Design review of a nanobody against a bacterial HEAT repeat domain-containing protein

A lysine on one helix of this bacterial HEAT repeat domain-containing protein marked the binding site, placing a positive charge beside an aromatic tyrosine. The binder was a nanobody of 126 residues.

Target sequence: MRRAVTEGLRIWTSRDYFKQHPEIAVQLLSKLNDDESEYVRKSVGNALKDISKKHEKLVINELEQWDLSKKTINQVYKYAMKYIQKKGGHAL

Starting nanobody sequence: AVQLQASGGGFVQPGGSLRLSCAASGFTFRIFIMGWFRQAPGKEREFVSAIIYGGVLTYYADSVKGRFTISRDNSKNTVYLQMNSLRAEDTATYYCARLIGAEDDDSDNPFEVDVWGQGTQVTVSS

A model of the two together, with the target as the first chain:
């Protein structure tokens, strides 16, 4: 059960891997957006946030497909969007 | 400044229709979830509907499903609420809101309001 989560976490901590394969990273992270562990969900969200700094459209296009009515997924969404929304949320 | 200006309210007979509009300015509209809330006299403000930036996924309170339709036009920085088959119970001040994801796990509404707009009055006369 936790084997896939453990391998996903190792991938998340490899910054060079995510830089080279952002589409793969986003798809792997998305599979964990409803993980039972809040620690995993926070890590997923923060990893997506980091990817979004250089791959904004990629992250937005994936997240727009998520069912945000589910609280666990909504939590990951909030973390994932923090950079983009801070950048775009300011008034003139 | 961030501004949300709701309009389109008015008086309507039961069974009638209204379309509310909310014009947004001062921020990058397309990256935010937008929503509508309402407050009837003597009641707490309640969630009505939300729409994500791409417009594909929409969310509705059970009391309005099938009668209200939320939509958005990112080229006009505007969100809409088409209200059909209106009932006296729909009488309220309607508020447009900019939404973000919630950290709390204790409500039926998963969205947190980031910015409130001005209200527009909808009155469904008997």
């Amino acid at each position: 059960m936790r084997r896939a989560v453990t391998e996903g976490l190792r991938i998340w901590t490899s910054r060079d891997y995510f830089k080279q394969h952002p589409e793969i990273a986003v798809q792997l992270l998305s599979k964990l957006n409803d993980d039972e562990s809040e620690y995993v969900r926070k890590s997923v969200g923060n990893a997506l946030k980091d990817i979004s700094k250089k791959h904004e459209k990629l992250v937005i296009n994936e997240l727009e497909q998520w069912d945000l009515s589910k609280k666990t997924i909504n939590q990951v969404y909030k973390y994932a969007m923090k950079y983009i929304q801070k950048k775009g949320g300011h008034a003139l | 400044a961030v501004q949300l200006q709701a309009s389109g309210g008015g008086f309507v007979q039961p069974g009638g229709s209204l379309r509310l509009s909310c014009a947004a300015s001062g921020f990058t509209f397309r990256i935010f979830i937008m929503g509508w809330f309402r407050q009837a006299p003597g009641k707490e403000r309640e969630f009505v509907s939300a729409i994500i930036y791409g417009g594909v996924l929409t969310y509705y309170a059970d009391s309005v499903k099938g009668r209200f339709t939320i939509s958005r036009d990112n080229s006009k920085n505007t969100v809409y609420l088409q209200m059909n088959s209106l009932r006296a119970e729909d009488t309220a001040t309607y508020y447009c809101a900019r939404l973000i994801g919630a950290e709390d796990d204790d409500s039926d509404n998963p969205f947190e309001v980031d910015v409130w707009g001005q209200g527009t009055q909808v009155t469904v006369s008997s």

All structures and effects on binding were computed, not measured. Numbering is sequential along each chain and follows no antibody scheme.

In the starting model, that lysine, target K78, formed a salt bridge with E112 in the binder's CDR3. CDR1 lay against target Y77 and the stretch from I84 to G89, while CDR2 covered target residues between I60 and S69. Each variant carried one swap in the binder and was compared with its parent, the best design up to that point.

1. The I31T variant, altered in CDR1, was built from the starting design and was predicted to be the weaker binder. I31 had rested against target I84 and G88, with a hydrogen bond from its backbone to Q85. The variant could not be placed reliably on the target, perhaps because the smaller, more polar threonine covered this nonpolar patch poorly.

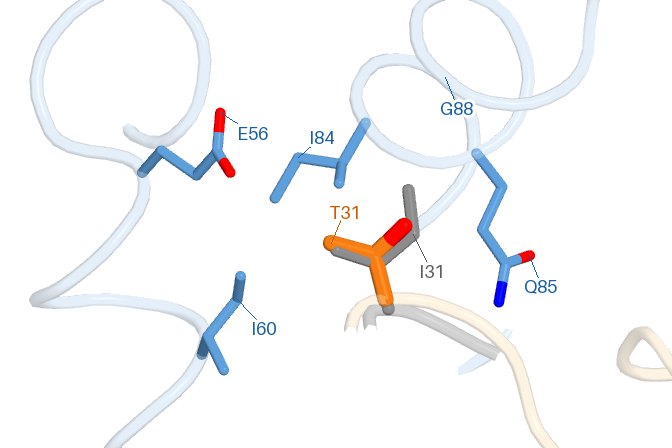
The I31T swap, with the old side chain in gray, the new one in orange, and target residues including I84, Q85 and G88 in blue. Each close-up shows one of several predicted models, with close polar atoms joined by dashes; the text counts only contacts that most of the models share.

2. With D105E introduced in CDR3, predicted affinity held about steady. D105 had only grazed target K71. The longer glutamate formed a salt bridge with target R41 but also approached the negatively charged E38, so attraction and repulsion may have cancelled. The swap was not kept.

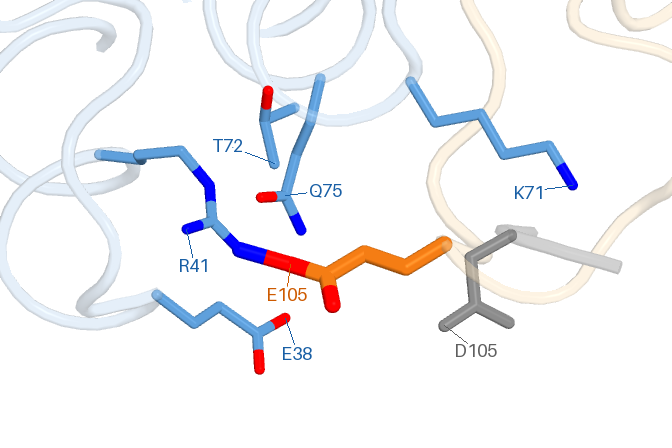
The D105E swap with target E38, R41 and K71.

3. Put simply, I31R made the binder stick less tightly in the prediction. No dependable bound arrangement emerged to replace the isoleucine's contacts with target I84, Q85 and G88. Taken with the threonine result, this suggested that the position preferred a hydrophobic side chain to a polar one, whether short or long.

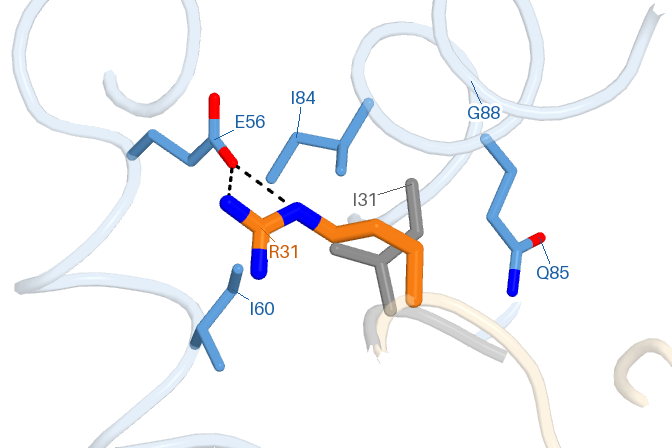
The I31R swap with target I84, Q85 and G88.

4. The D104L form was predicted to grip the target about as tightly as the parent. Neither aspartate nor leucine held a lasting target contact at this CDR3 position, which probably explained why trading a charge for a hydrophobic group mattered so little. The parent was retained.

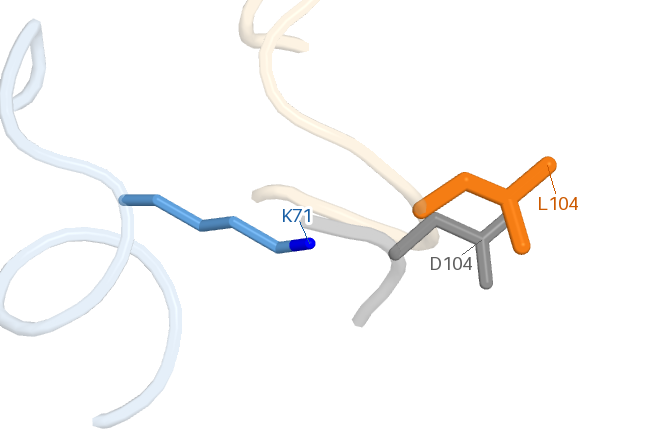
The D104L swap with target K71.

5. With G101R in CDR3, the binder was expected to bind less tightly. The glycine backbone had made a hydrogen bond to target K78, whereas the variant had no well-defined position on the target. A long, positive side chain may have crowded this close approach and repelled the lysine.

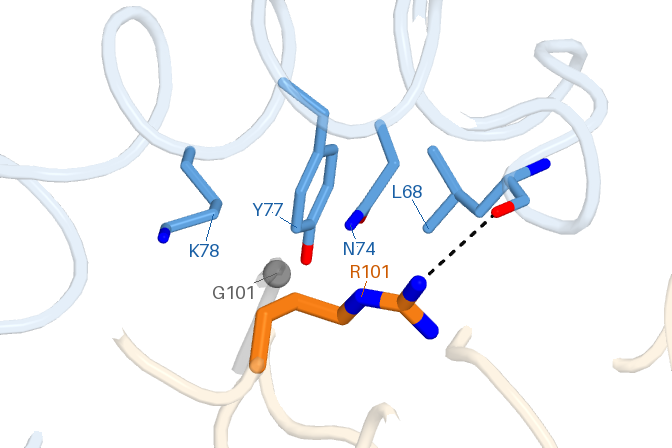
The G101R swap with target L68, N74, Y77 and K78.

6. The L57R variant, altered in CDR2, was modelled as by far the stronger binder and became the parent. Leucine had touched only target Q65. Arginine lay along Q65, W66 and D67 and hydrogen-bonded to the backbone of the first two, so its reach and donor groups appeared to suit the carbonyls at this helix end. Binder G26 also gained a backbone hydrogen bond with target A91 and binder V56 met target E64, while binder E103 left target K78.

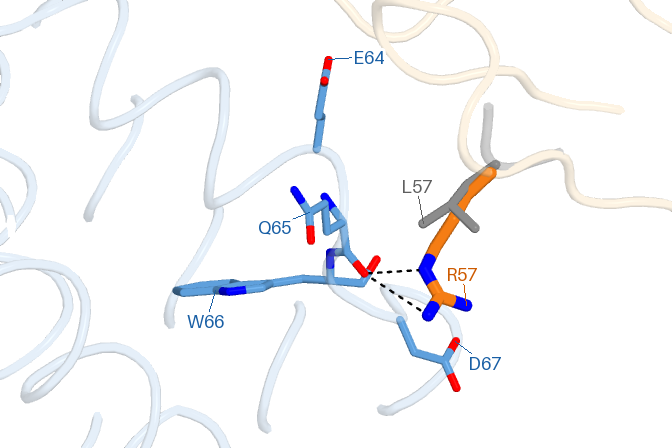
The L57R swap with target E64, Q65, W66 and D67.

7. With A102D introduced in CDR3, computed affinity fell sharply. The alanine backbone had hydrogen-bonded to target N74, but aspartate merely brushed K78, and binder I31 lost its contact with target G88. New contacts elsewhere, including a salt bridge from binder D108 to target K71, did not compensate. The larger, charged residue probably shifted the seating of the loop.

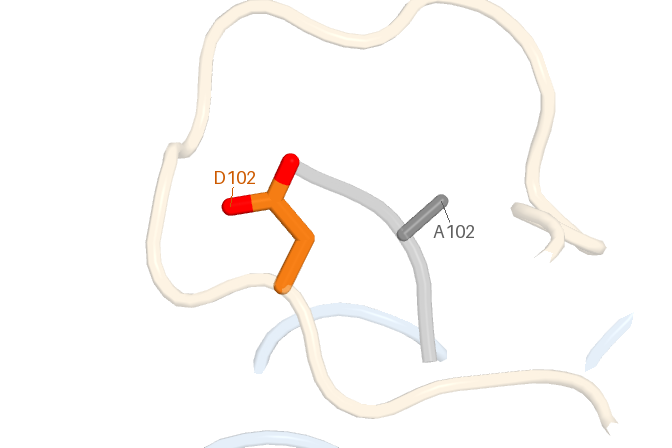
The A102D swap, with the old binder laid onto the new pose and no target residue near enough to draw.

8. G101D made the binder stick far less tightly, according to the model. In the parent, glycine sat lightly against target N74, Y77 and K78, and with aspartate no trustworthy complex was obtained. Since both charges had now fared badly here, limited room or the cost of burying a charge seemed likelier than repulsion alone.

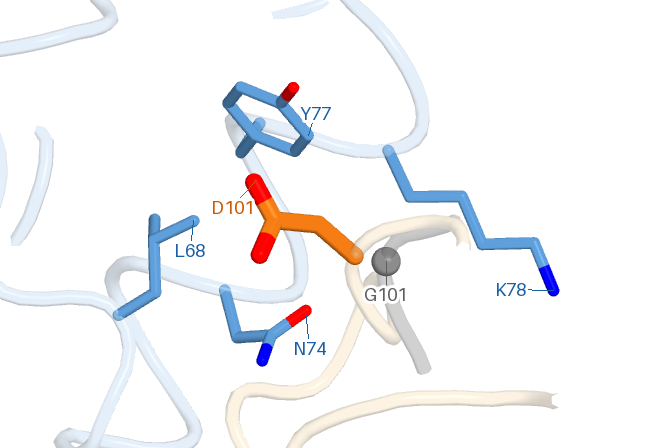
The G101D variant laid onto the earlier design's pose, with target L68, N74, Y77 and K78.

9. The Y53G form was predicted to grip the target more tightly, and the swap was carried forward alongside L57R. The CDR2 tyrosine had leaned on target I60 and E64, while glycine scarcely reached E64. However, the backbones of binder G54 and S107 gained hydrogen bonds to target E64 and K71, respectively. Removing the ring may have let CDR2 settle closer to the helix.

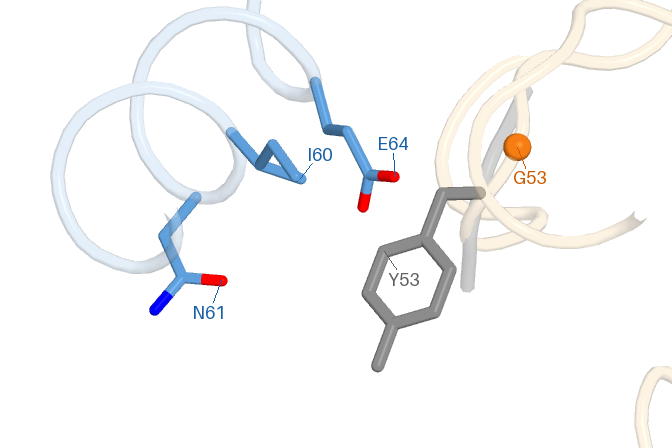
The Y53G swap with target I60, N61 and E64.

10. With G101S, the binder was expected to bind about as tightly, and the parent stayed. Serine hydrogen-bonded to target N74 and pressed against K78, both of which glycine had only skimmed. Binder R30 gained bonds to target N61 and E64, but binder I33 lost target Y77 and binder A102 lost its bond to N74. A small, neutral side chain thus seemed tolerable, with gains offsetting losses.

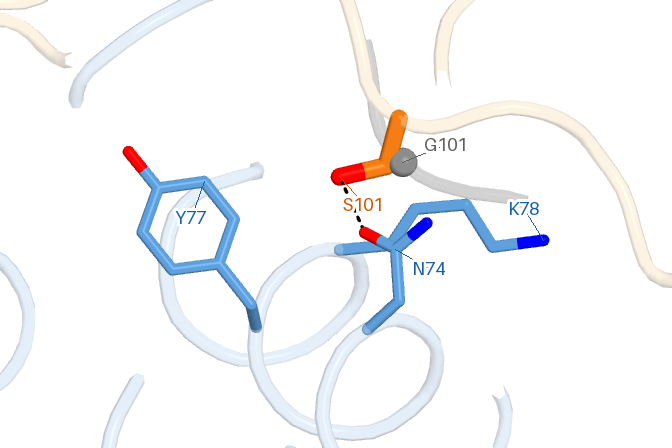
The G101S swap with target N74, Y77 and K78.

11. The I33Y variant, altered in CDR1, was predicted to be much the weaker binder. Isoleucine had rested on target Y77. Tyrosine kept that contact and added L68, but binder R57 lost its packing against target Q65. The bulkier ring may have disturbed the neighbouring CDR2 fit despite touching more of the target itself.

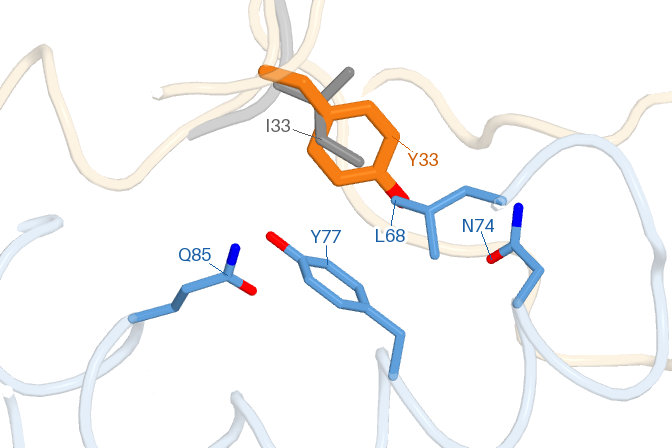
The I33Y swap with target L68, N74, Y77 and Q85.

12. With Y59F introduced in CDR2, predicted affinity fell. Phenylalanine preserved the ring's contacts with target L68 and S69 but lacked the hydroxyl that had hydrogen-bonded to the L68 backbone. As no other contact changed, that missing bond was the likely cause.

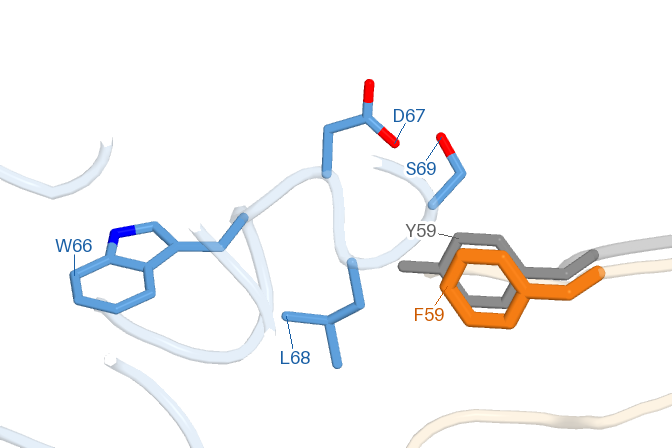
The Y59F swap with target W66, D67, L68 and S69.

13. Put simply, F32G made the modelled binder stick far less tightly. This CDR1 phenylalanine had covered target Q85, G88 and G89, and without it the binding position became uncertain. Glycines leave their backbone open to a flat ring, so the swap probably removed an important packing surface.

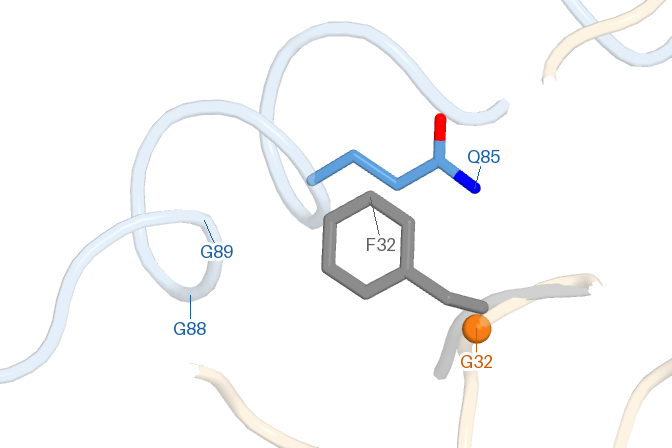
The F32G variant laid onto the earlier design's pose, with target Q85, G88 and G89.

14. The F111H form was computed to grip the target less tightly. Phenylalanine had sat against target L68, whereas histidine met Y77 and hydrogen-bonded to N74. The surrounding CDR3 backbone exchanged its bonds to target N74 and K71 for others to K78 and Q75. Those polar contacts apparently could not replace the hydrophobic contact and the original loop arrangement.

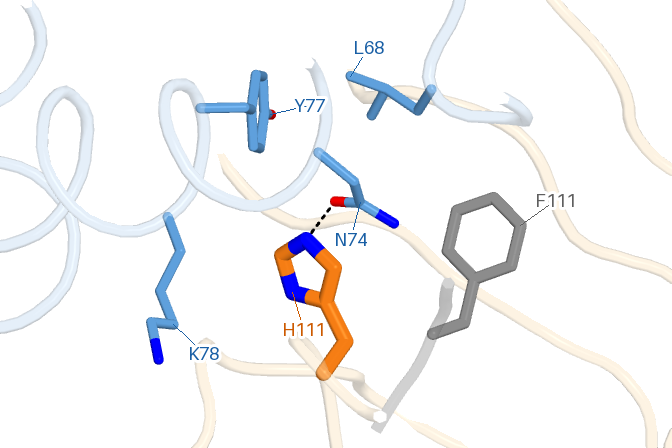
The F111H swap with target L68, N74, Y77 and K78.

15. With F27T in CDR1, the binder was expected to bind much less tightly. The ring had lain on target G89, while threonine made only glancing contact with G88, G89 and L92. Binder F32 also lost target G88, suggesting that the two phenylalanines supported each other over the glycines.

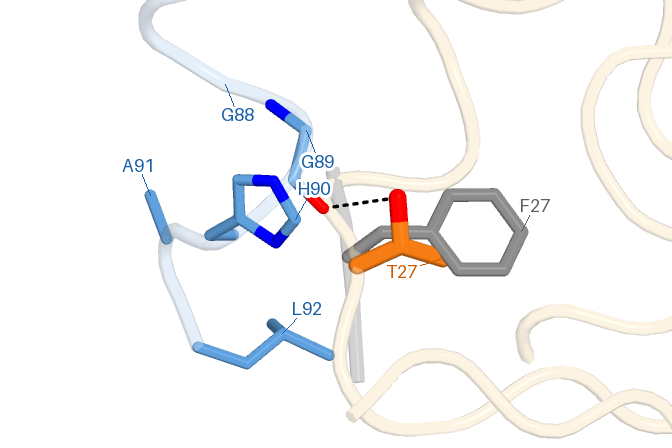
The F27T swap with target G88, G89, H90, A91 and L92.

16. The D105S variant was predicted to be a much stronger binder and became the parent. Aspartate had held no stable target contact, and serine only grazed target K71 and N74, so direct contacts did not explain the gain. Elsewhere, binder G101 regained its backbone bond to target K78, binder E103 bonded to target Q75 while nearing the like-charged E38, and binder S107 lost target K71. As glutamate had made little difference on an earlier parent, removing the charge may have helped CDR3 resettle.

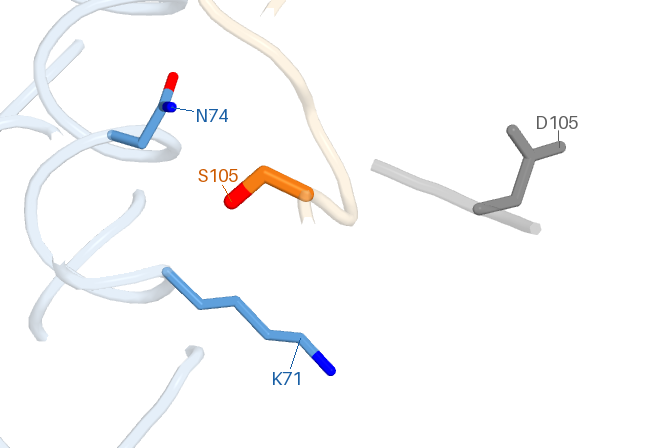
The D105S swap, with the old binder laid onto the new pose and target K71 and N74 drawn.

17. With I52L introduced in CDR2, modelled affinity was essentially unchanged, and the swap was not kept. Both isomers touched target E64, but leucine contacted L68 where isoleucine had contacted Y77. One hydrophobic contact seemed to stand in for the other.

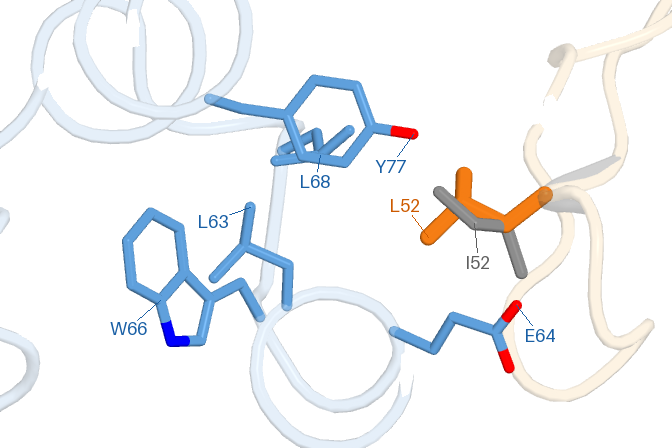
The I52L swap with target E64, L68 and Y77.

18. E112R made the binder stick less tightly in the prediction. The salt bridge to target K78 gave way to two neighbouring positive charges, the most plausible cause. Binder G101 also lost its bond to K78 and binder E103 withdrew from target Q75 and E38, although binder S107 recovered its bond to target K71.

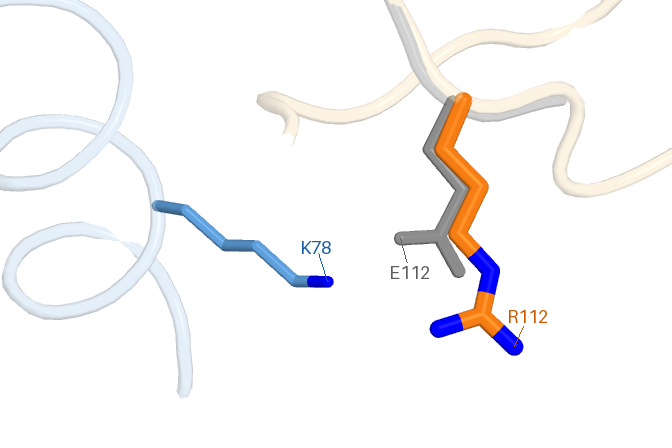
The E112R swap with target K78.

The best design combined L57R, Y53G and D105S, and was predicted to bind far more tightly than the start, with a confidently modelled interface.

Final nanobody sequence: AVQLQASGGGFVQPGGSLRLSCAASGFTFRIFIMGWFRQAPGKEREFVSAIIGGGVRTYYADSVKGRFTISRDNSKNTVYLQMNSLRAEDTATYYCARLIGAEDSDSDNPFEVDVWGQGTQVTVSS

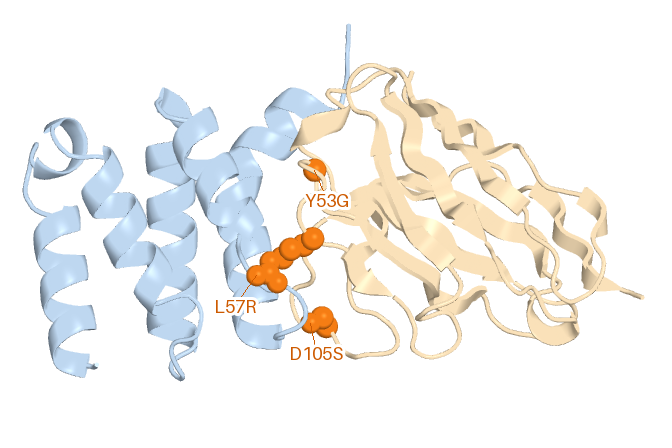
The whole final complex, with the target in pale blue, the binder in pale orange, and side chains that differ from the start as orange spheres.

In CDR1, the predictions favored hydrophobic cover for the target's I84 to G89 stretch, with aromatic rings at binder positions 27 and 32 and isoleucine at 31. Against target Y77, they preferred isoleucine to tyrosine at binder position 33. In CDR2, they favored side chains able to hydrogen-bond to the target backbone, namely R57 for target Q65 and W66 and Y59 for target L68, along with glycine at 53 and either isoleucine or leucine at 52.

In CDR3, they favored small, uncharged residues at 101, 102 and 105, phenylalanine at 111 against target L68, and an acid at 112 facing target K78. The binder changes to avoid, on these predictions, were smaller or polar replacements for the CDR1 hydrophobes, added bulk at 33, loss of the hydroxyl at 59, a charged residue at 101, an acid at 102, a polar ring at 111, and a positive charge opposite target K78.